Student: The target is a DUF4249 family protein from the Bacteroidota/Chlorobiota group: MFSHFGLRRRVRWTFTVPLFLTAVLYLQGCDGGLAPPELKPFGSISGIITYSGSWPPADSLDDLRFIAMRFIPADTADFLQLNKMEISSSLDLFVDTDSFLIENVIPGGFFYSGVAQKFSIDLLAWRPVGLVEENGGIFEVEPASRTVVSIHVDFDHLPPFPPESQ

The starting design is a 77-residue minibinder: ENREIREKILAKLREKVRALVESNDSEDAREAKKKFLEKLDKIAGKDPDSDDDFIDYAYIFFKKFEQFFYELEIRRQ

Predicted complex (target, then binder):
């Protein structure tokens, strides 16, 4: 029985305190003691999208999605690194505004985010059409917190891709 | 073209599943690995009537896989 001491430098606080407090609260069932902080392990991303300019023809709108990448893409194949990104459901087409919610986001930083258009049936046929406006498109998702972003898509002034290097 | 690209994506996701389980070797992790690898094989066998369906399936699969191991990591702390 060495399980409790084979532990990292935080064994006394990490394992003992959360388990003990949780058990005490369950056993009491009332306001007898200090309630532990509620920890939600995930965050969320929500956003508002506004559109302007001339929409592409319907036959070039195979799909439209909000995406957030935990890396900076170098080419369109990077849009398919699904393990390093968050993706919304398909967005509405030919609307003035839209919104999305992505739940259960593992906390961490996102370094390239915006609305992407799939412009043909080719799996590699993705392009960004508008980037997150806040903080240069860089944001951090925190536990138990909702990060709100804003994207304006001007179809007459698409962002460059790949991102400009300094 | 699309089939080859889809196979590359699935191969990458399979490698990530193997790597993550190896860093968290437990009976629950080994059962989760088996279940997730079976799901990846099922996605690989689907008729690609829509490449958007493939993207959704692959993204949702990996998101659920990562959520499981993230929650497991939280409990260890």
């Amino acid at each position: 029985m060495f399980s409790h001491f084979g532990l990292r430098r935080r064994v006394r606080w990490t394992f003992t305190v959360p388990l003990f407090l949780t058990a005490v609260l369950y056993l009491q069932g009332c306001d007898g003691g200090l309630a532990p902080p509620e920890l939600k392990p995930f965050g969320s991303i929500s956003g508002i999208i506004t559109y302007s300019g001339s929409w592409p023809p319907a036959d070039s709108l195979d799909d439209l999605r909000f995406i957030a990448m935990r890396f900076i893409p170098a080419d369109t194949a990077d849009f398919l690194q699904l393990n390093k990104m968050e993706i919304s459901s398909s967005l509405d087409l030919f609307v003035d505004t839209d919104s999305f919610l992505i739940e259960n986001v593992i906390p961490g930083g996102f370094f390239y985010s915006g609305v992407a258009q799939k412009f043909s049936i080719d799996l590699l046929a993705w392009r960004p059409v508008g980037l997150v406006e806040e903080n240069g498109g860089i944001f951090e998702v925190e536990p138990a917190s909702r990060t709100v972003v804003s994207i304006h898509v001007d179809f007459d002034h698409l962002p460059p891709f790949p991102p400009e290097s300094q | 073209e699309n089939r080859e690209i889809r196979e590359k994506i699935l191969a990458k996701l399979r490698e990530k599943v193997r790597a993550l389980v190896e860093s968290n070797d437990s009976e629950d992790a080994r059962e989760a690995k088996k279940k997730f690898l079976e799901k990846l094989d099922k996605i690989a066998g689907k008729d690609p009537d829509s490449d958007d369906d493939f993207i959704d399936y692959a993204y949702i699969f990996f998101k659920k896989f990562e959520q499981f191991f993230y929650e497991l990591e939280i409990r260890r702390q």

Where do they meet?

Tutor: Binder helix 1 lies against target Leu80, Leu123 and Leu124. Helix 3 runs from target Leu123, past strand residues Arg65, Glu86 and Ile87, to loops bearing Pro41, Phe42, Asn104 and Ile106. Nothing here is measured; all structures and effects are predicted.

Student: Which way, if any, would the binder substitutions p.Lys63Val and p.Arg76Trp move predicted binding?

Tutor: Sharply downward, with no reliable pose. On helix 3, Lys63 forms a salt bridge with target Glu86 and hydrogen-bonds to the Glu103 and Asn104 backbone. Valine's side chain can do neither. Arg76 has no lasting contact, so position 63 is the likelier cause.

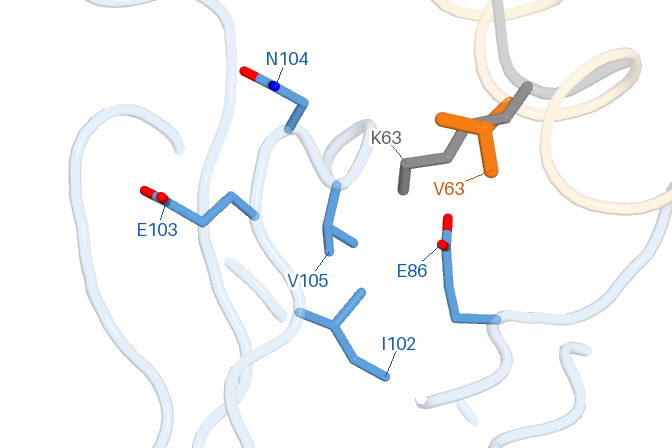
Overlay of p.Lys63Val near target Glu86, Glu103 and Asn104, with old side chains gray, new ones orange and target residues blue. Only one of the repeated predictions is pictured each time, with dashes for its possible hydrogen bonds; the description keeps to bonds found in a majority of the models.

Student: Is binding lost with p.Ile9Ala, p.Leu13Pro, p.Lys16Arg and p.Gln67Leu?

Tutor: Yes, predicted binding declines. Leu67 adds target Ile106 to its Phe42 contact, but the pose shifts and binder Asn2 loses its hydrogen bonds to the target's Ile121 and Leu123 backbone. Proline may distort helix 1, though no substitution is isolated.

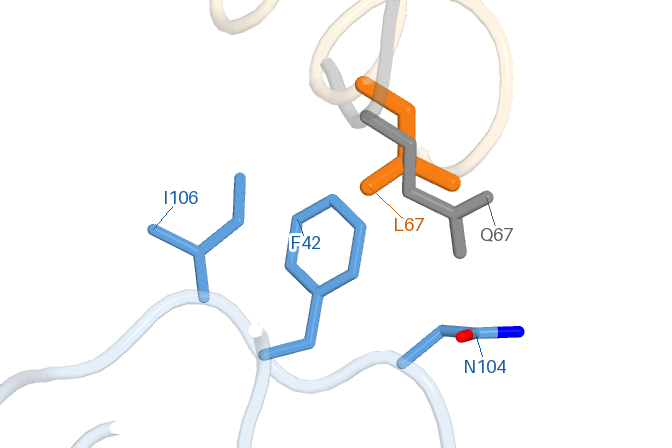
Close-up of p.Gln67Leu with target Phe42, Asn104 and Ile106.

Student: Would dropping p.Lys16Arg with p.Tyr70Asn mean missing a better binder?

Tutor: No, predicted binding falls steeply, and the pose is uncertain. Binder Lys16 only grazes target Asn83, whereas Tyr70 nestles among Pro41, Phe42, Ile106 and Pro107 and hydrogen-bonds to the Pro41 backbone. Asparagine is probably too small and polar for that patch.

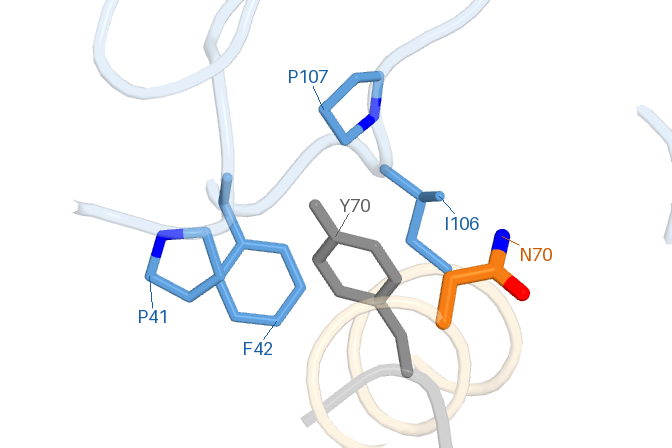
Overlay of p.Tyr70Asn near target Pro41, Phe42, Ile106 and Pro107.

Student: Is the variant with p.Asn2Gly, p.Lys16Leu, p.Asp56Tyr and p.Tyr59Trp a stronger binder?

Tutor: No, it's predicted to be weaker. Gly2 loses asparagine's hydrogen bonds, and Tyr56 gives up the salt bridge to target Arg65. Trp59 hydrogen-bonds to the target's Met85 backbone instead of Glu86 and Ile87. The pose shifts, and added packing apparently fails to repay the polar losses.

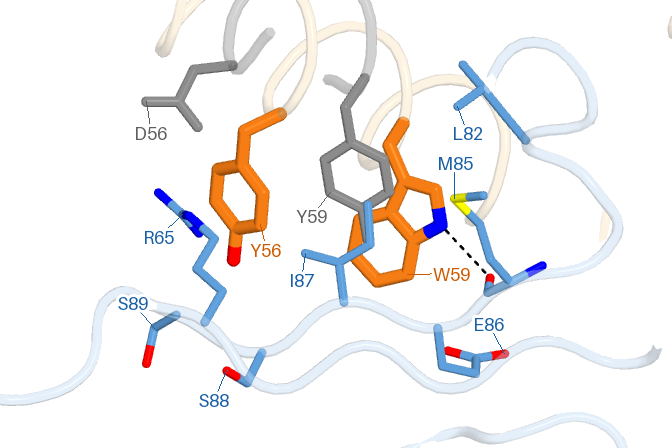
Close-up of p.Tyr59Trp and p.Asp56Tyr with target Arg65, Met85, Glu86 and Ile87.

Student: Are p.Asp52Glu, p.Ile55Thr, p.Gln67Arg and p.Tyr70His bad news for binding?

Tutor: Yes, very bad in the prediction, which finds no dependable pose. Position 52 stays acidic, and Asp52 already sits near target Asp62 and Asp63. Threonine offers less hydrophobic surface than Ile55 gives target Leu82 and Leu123, while positions 67 and 70 both change beside Phe42. Any could contribute.

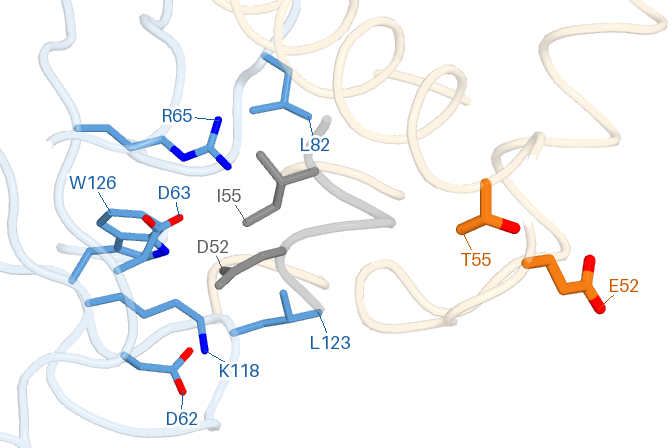
Overlay of p.Ile55Thr and p.Asp52Glu near target Asp62, Asp63, Leu82 and Leu123.

Student: Is p.Lys63Arg with p.Tyr70Leu expected to keep, gain or lose binding?

Tutor: Likely to lose a great deal, with no trustworthy pose. Arginine keeps the charge but may not fit lysine's place by target Glu86. Leucine lacks the ring and hydroxyl that tyrosine brings to the Pro41 patch.

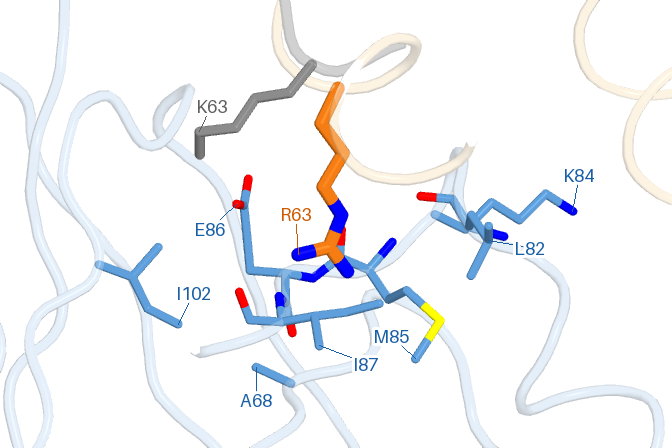
Overlay of p.Lys63Arg near target Met85, Glu86 and Ile102.

Student: In what direction would p.Asn2Phe and p.Glu66Leu move binding?

Tutor: Far downward in the prediction, leaving the placement unresolved. Binder Glu66 only brushes target Asn83 and Ile106. Phenylalanine cannot make Asn2's side-chain hydrogen bonds, which seems the bigger sacrifice.

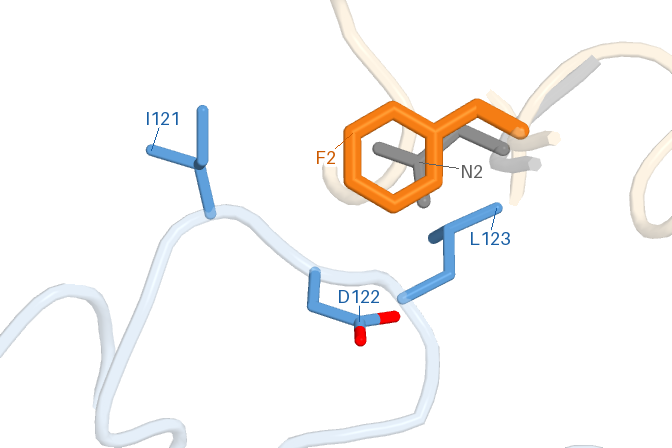
Overlay of p.Asn2Phe near target Ile121, Asp122 and Leu123.

Student: Is binding lost with p.Lys12Ala and p.Ala58Gly?

Tutor: Yes, predicted binding declines, and the pose is doubtful. Binder Lys12 skims target Gln81 and Asn83, and Ala58 skims Leu82, so contacts explain little. Glycine might loosen helix 3.

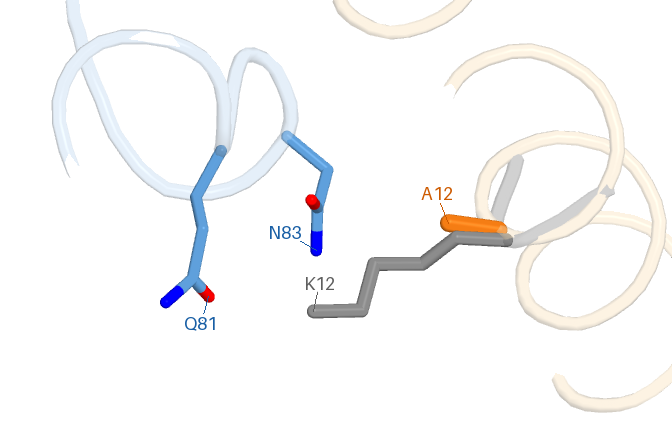
Overlay of p.Lys12Ala near target Gln81 and Asn83.

Student: Would skipping p.Ile55Leu with p.Gln67Asn mean missing a better binder?

Tutor: Yes, keep it; predicted binding improves, making this the reference. Leu55 retains target Leu123 and trades Leu82 for Trp126. The shorter Asn67 still meets Phe42 and adds a hydrogen bond to the Asn104 backbone. Better hydrophobic fit, the new bond or both may help.

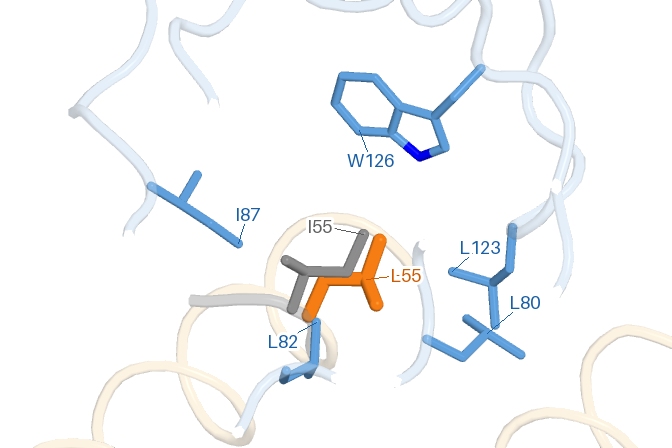
Close-up of p.Ile55Leu with target Leu82, Leu123 and Trp126.

Student: Does adding p.Ile5Val, p.Phe62Gln, p.Lys64Asp and p.Ile74Leu give a stronger binder?

Tutor: Yes, it's predicted stronger, and all four join the reference. Val5 still meets target Leu123 and Leu124, Gln62 meets Leu82 and Asn83, and Leu74 meets Pro41. Position 64 still has no stable partner. Unchanged contacts leave the gain unexplained.

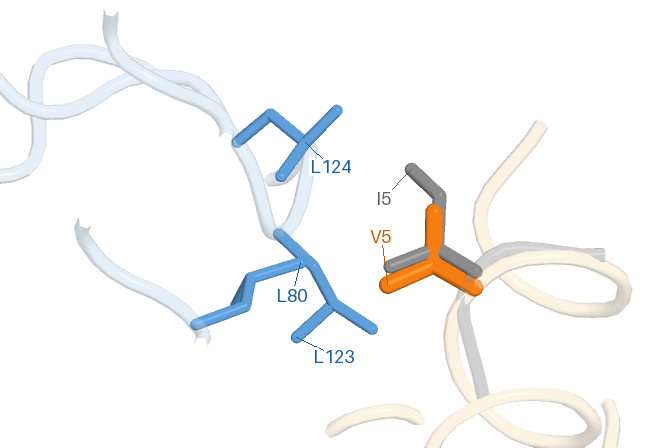
Close-up of p.Ile5Val with target Leu80, Leu123 and Leu124.

Student: Are p.Ile9Thr, p.Asp51Leu, p.Leu55Tyr and p.Tyr70Phe bad news?

Tutor: Yes, predicted binding drops sharply. Thr9 loses target Leu80, and Phe70 keeps its neighbours but loses the Pro41 hydrogen bond. Leu51 reaches Ile121, and Tyr55 gains several partners, including the Phe79 backbone, but its bulk may force the accompanying pose shift.

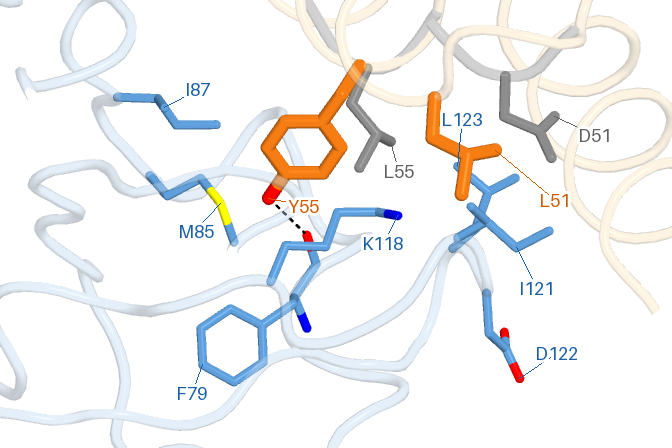
Overlay of p.Leu55Tyr and p.Asp51Leu in the new pose, near target Phe79, Ile87, Ile121 and Leu123.

Student: Should p.Lys63His with p.Glu66Met keep, gain or lose binding?

Tutor: Likely to lose heavily, with no convincing pose. Binder Glu66 has only marginal contacts to give up. Histidine, shorter than lysine and mostly neutral, probably cannot sustain the salt bridge to target Glu86.

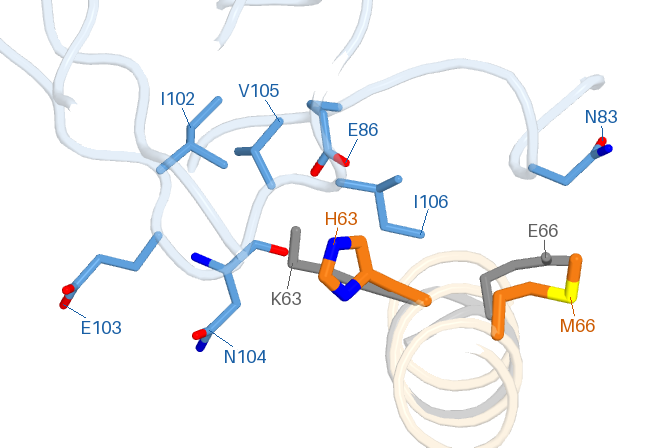
Overlay of p.Lys63His and p.Glu66Met near target Asn83, Glu86, Asn104 and Ile106.

Student: Which way would p.Asp28Glu with p.Glu66Met move predicted binding?

Tutor: Upward, and both enter the reference. Met66 rests against target Asn83, while binder Lys8 and Lys12 now reach Leu80. Position 28, on helix 2, has no regular contact but could act indirectly. Methionine's presence here points to His63 as the previous variant's problem.

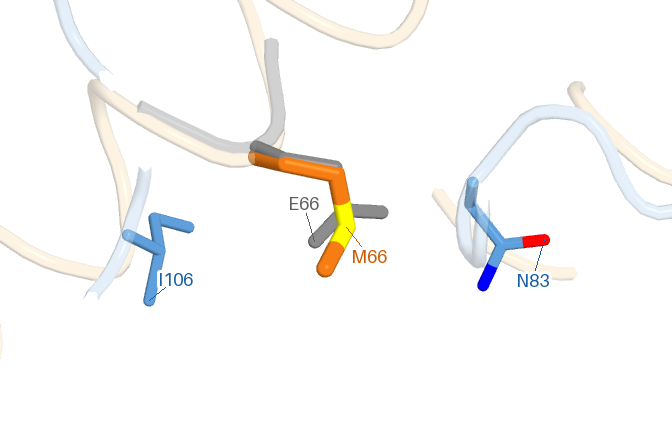
Close-up of p.Glu66Met with target Asn83 and Ile106.

Student: Is binding lost with p.Phe54Ile and p.Glu71Val?

Tutor: Yes, predicted binding declines. Ile54 engages target Leu123 more fully and Val71 keeps Phe42, but binder Lys8 and Lys12 lose Leu80. These β-branched replacements may suit helix 3 less well.

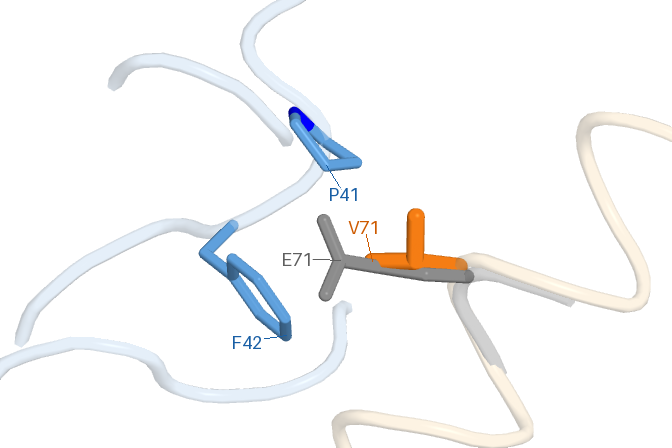
Close-up of p.Glu71Val with target Pro41 and Phe42.

Student: Would dropping p.Val5Ile, p.Lys8Asp, p.Lys16Tyr and p.Glu71Leu mean missing a better binder?

Tutor: No, predicted binding is far weaker, without a credible pose. Ile5 appears in earlier, well-placed designs. Aspartate lacks the long chain Lys8 lays against target Leu80, though tyrosine near Asn83 or leucine beside Phe42 could also contribute.

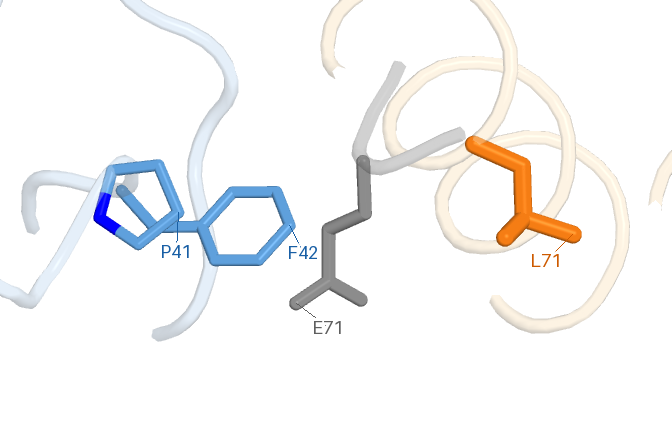
Overlay of p.Glu71Leu near target Pro41 and Phe42.

Student: Which design is best overall?

Tutor: The reference carrying p.Ile5Val, p.Asp28Glu, p.Ile55Leu, p.Phe62Gln, p.Lys64Asp, p.Glu66Met, p.Gln67Asn and p.Ile74Leu. Its interface is confidently modelled, and it is predicted to bind far better than the start: ENREVREKILAKLREKVRALVESNDSEEAREAKKKFLEKLDKIAGKDPDSDDDFLDYAYIFQKDFMNFFYELELRRQ

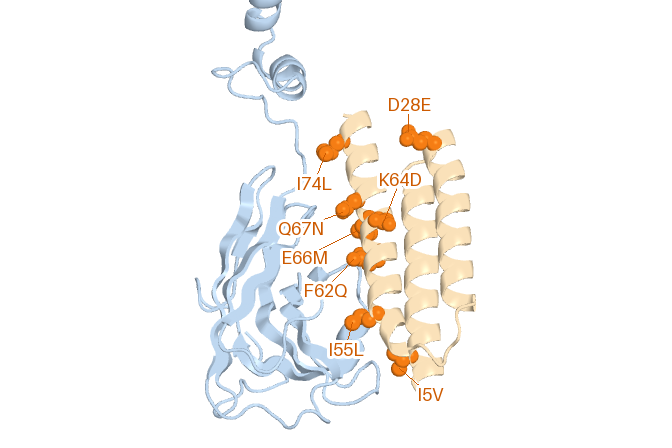
The final complex, target pale blue and binder pale orange, with side chains changed from the start as orange spheres.

Student: What does this target want from a binder?

Tutor: The predictions favor keeping binder Lys63 for target Glu86, Tyr70 for the Pro41 patch and Asn2 for the Ile121 and Leu123 backbone. They also favor acidic Asp56 opposite Arg65 and Tyr59 hydrogen-bonding to Glu86 and Ile87.

Around those, they favor aliphatic Val5, Ile9 and Leu55 against target Leu123, Leu80 and Trp126 respectively, long lysines at 8 and 12, Met66 by Asn83, and a short amide at 67 for Asn104.

They discourage trading polar anchors for bulk, replacing Glu71 with a hydrophobic residue, and putting proline or glycine within helices. Since every variant combines substitutions, each single-position preference remains an inference.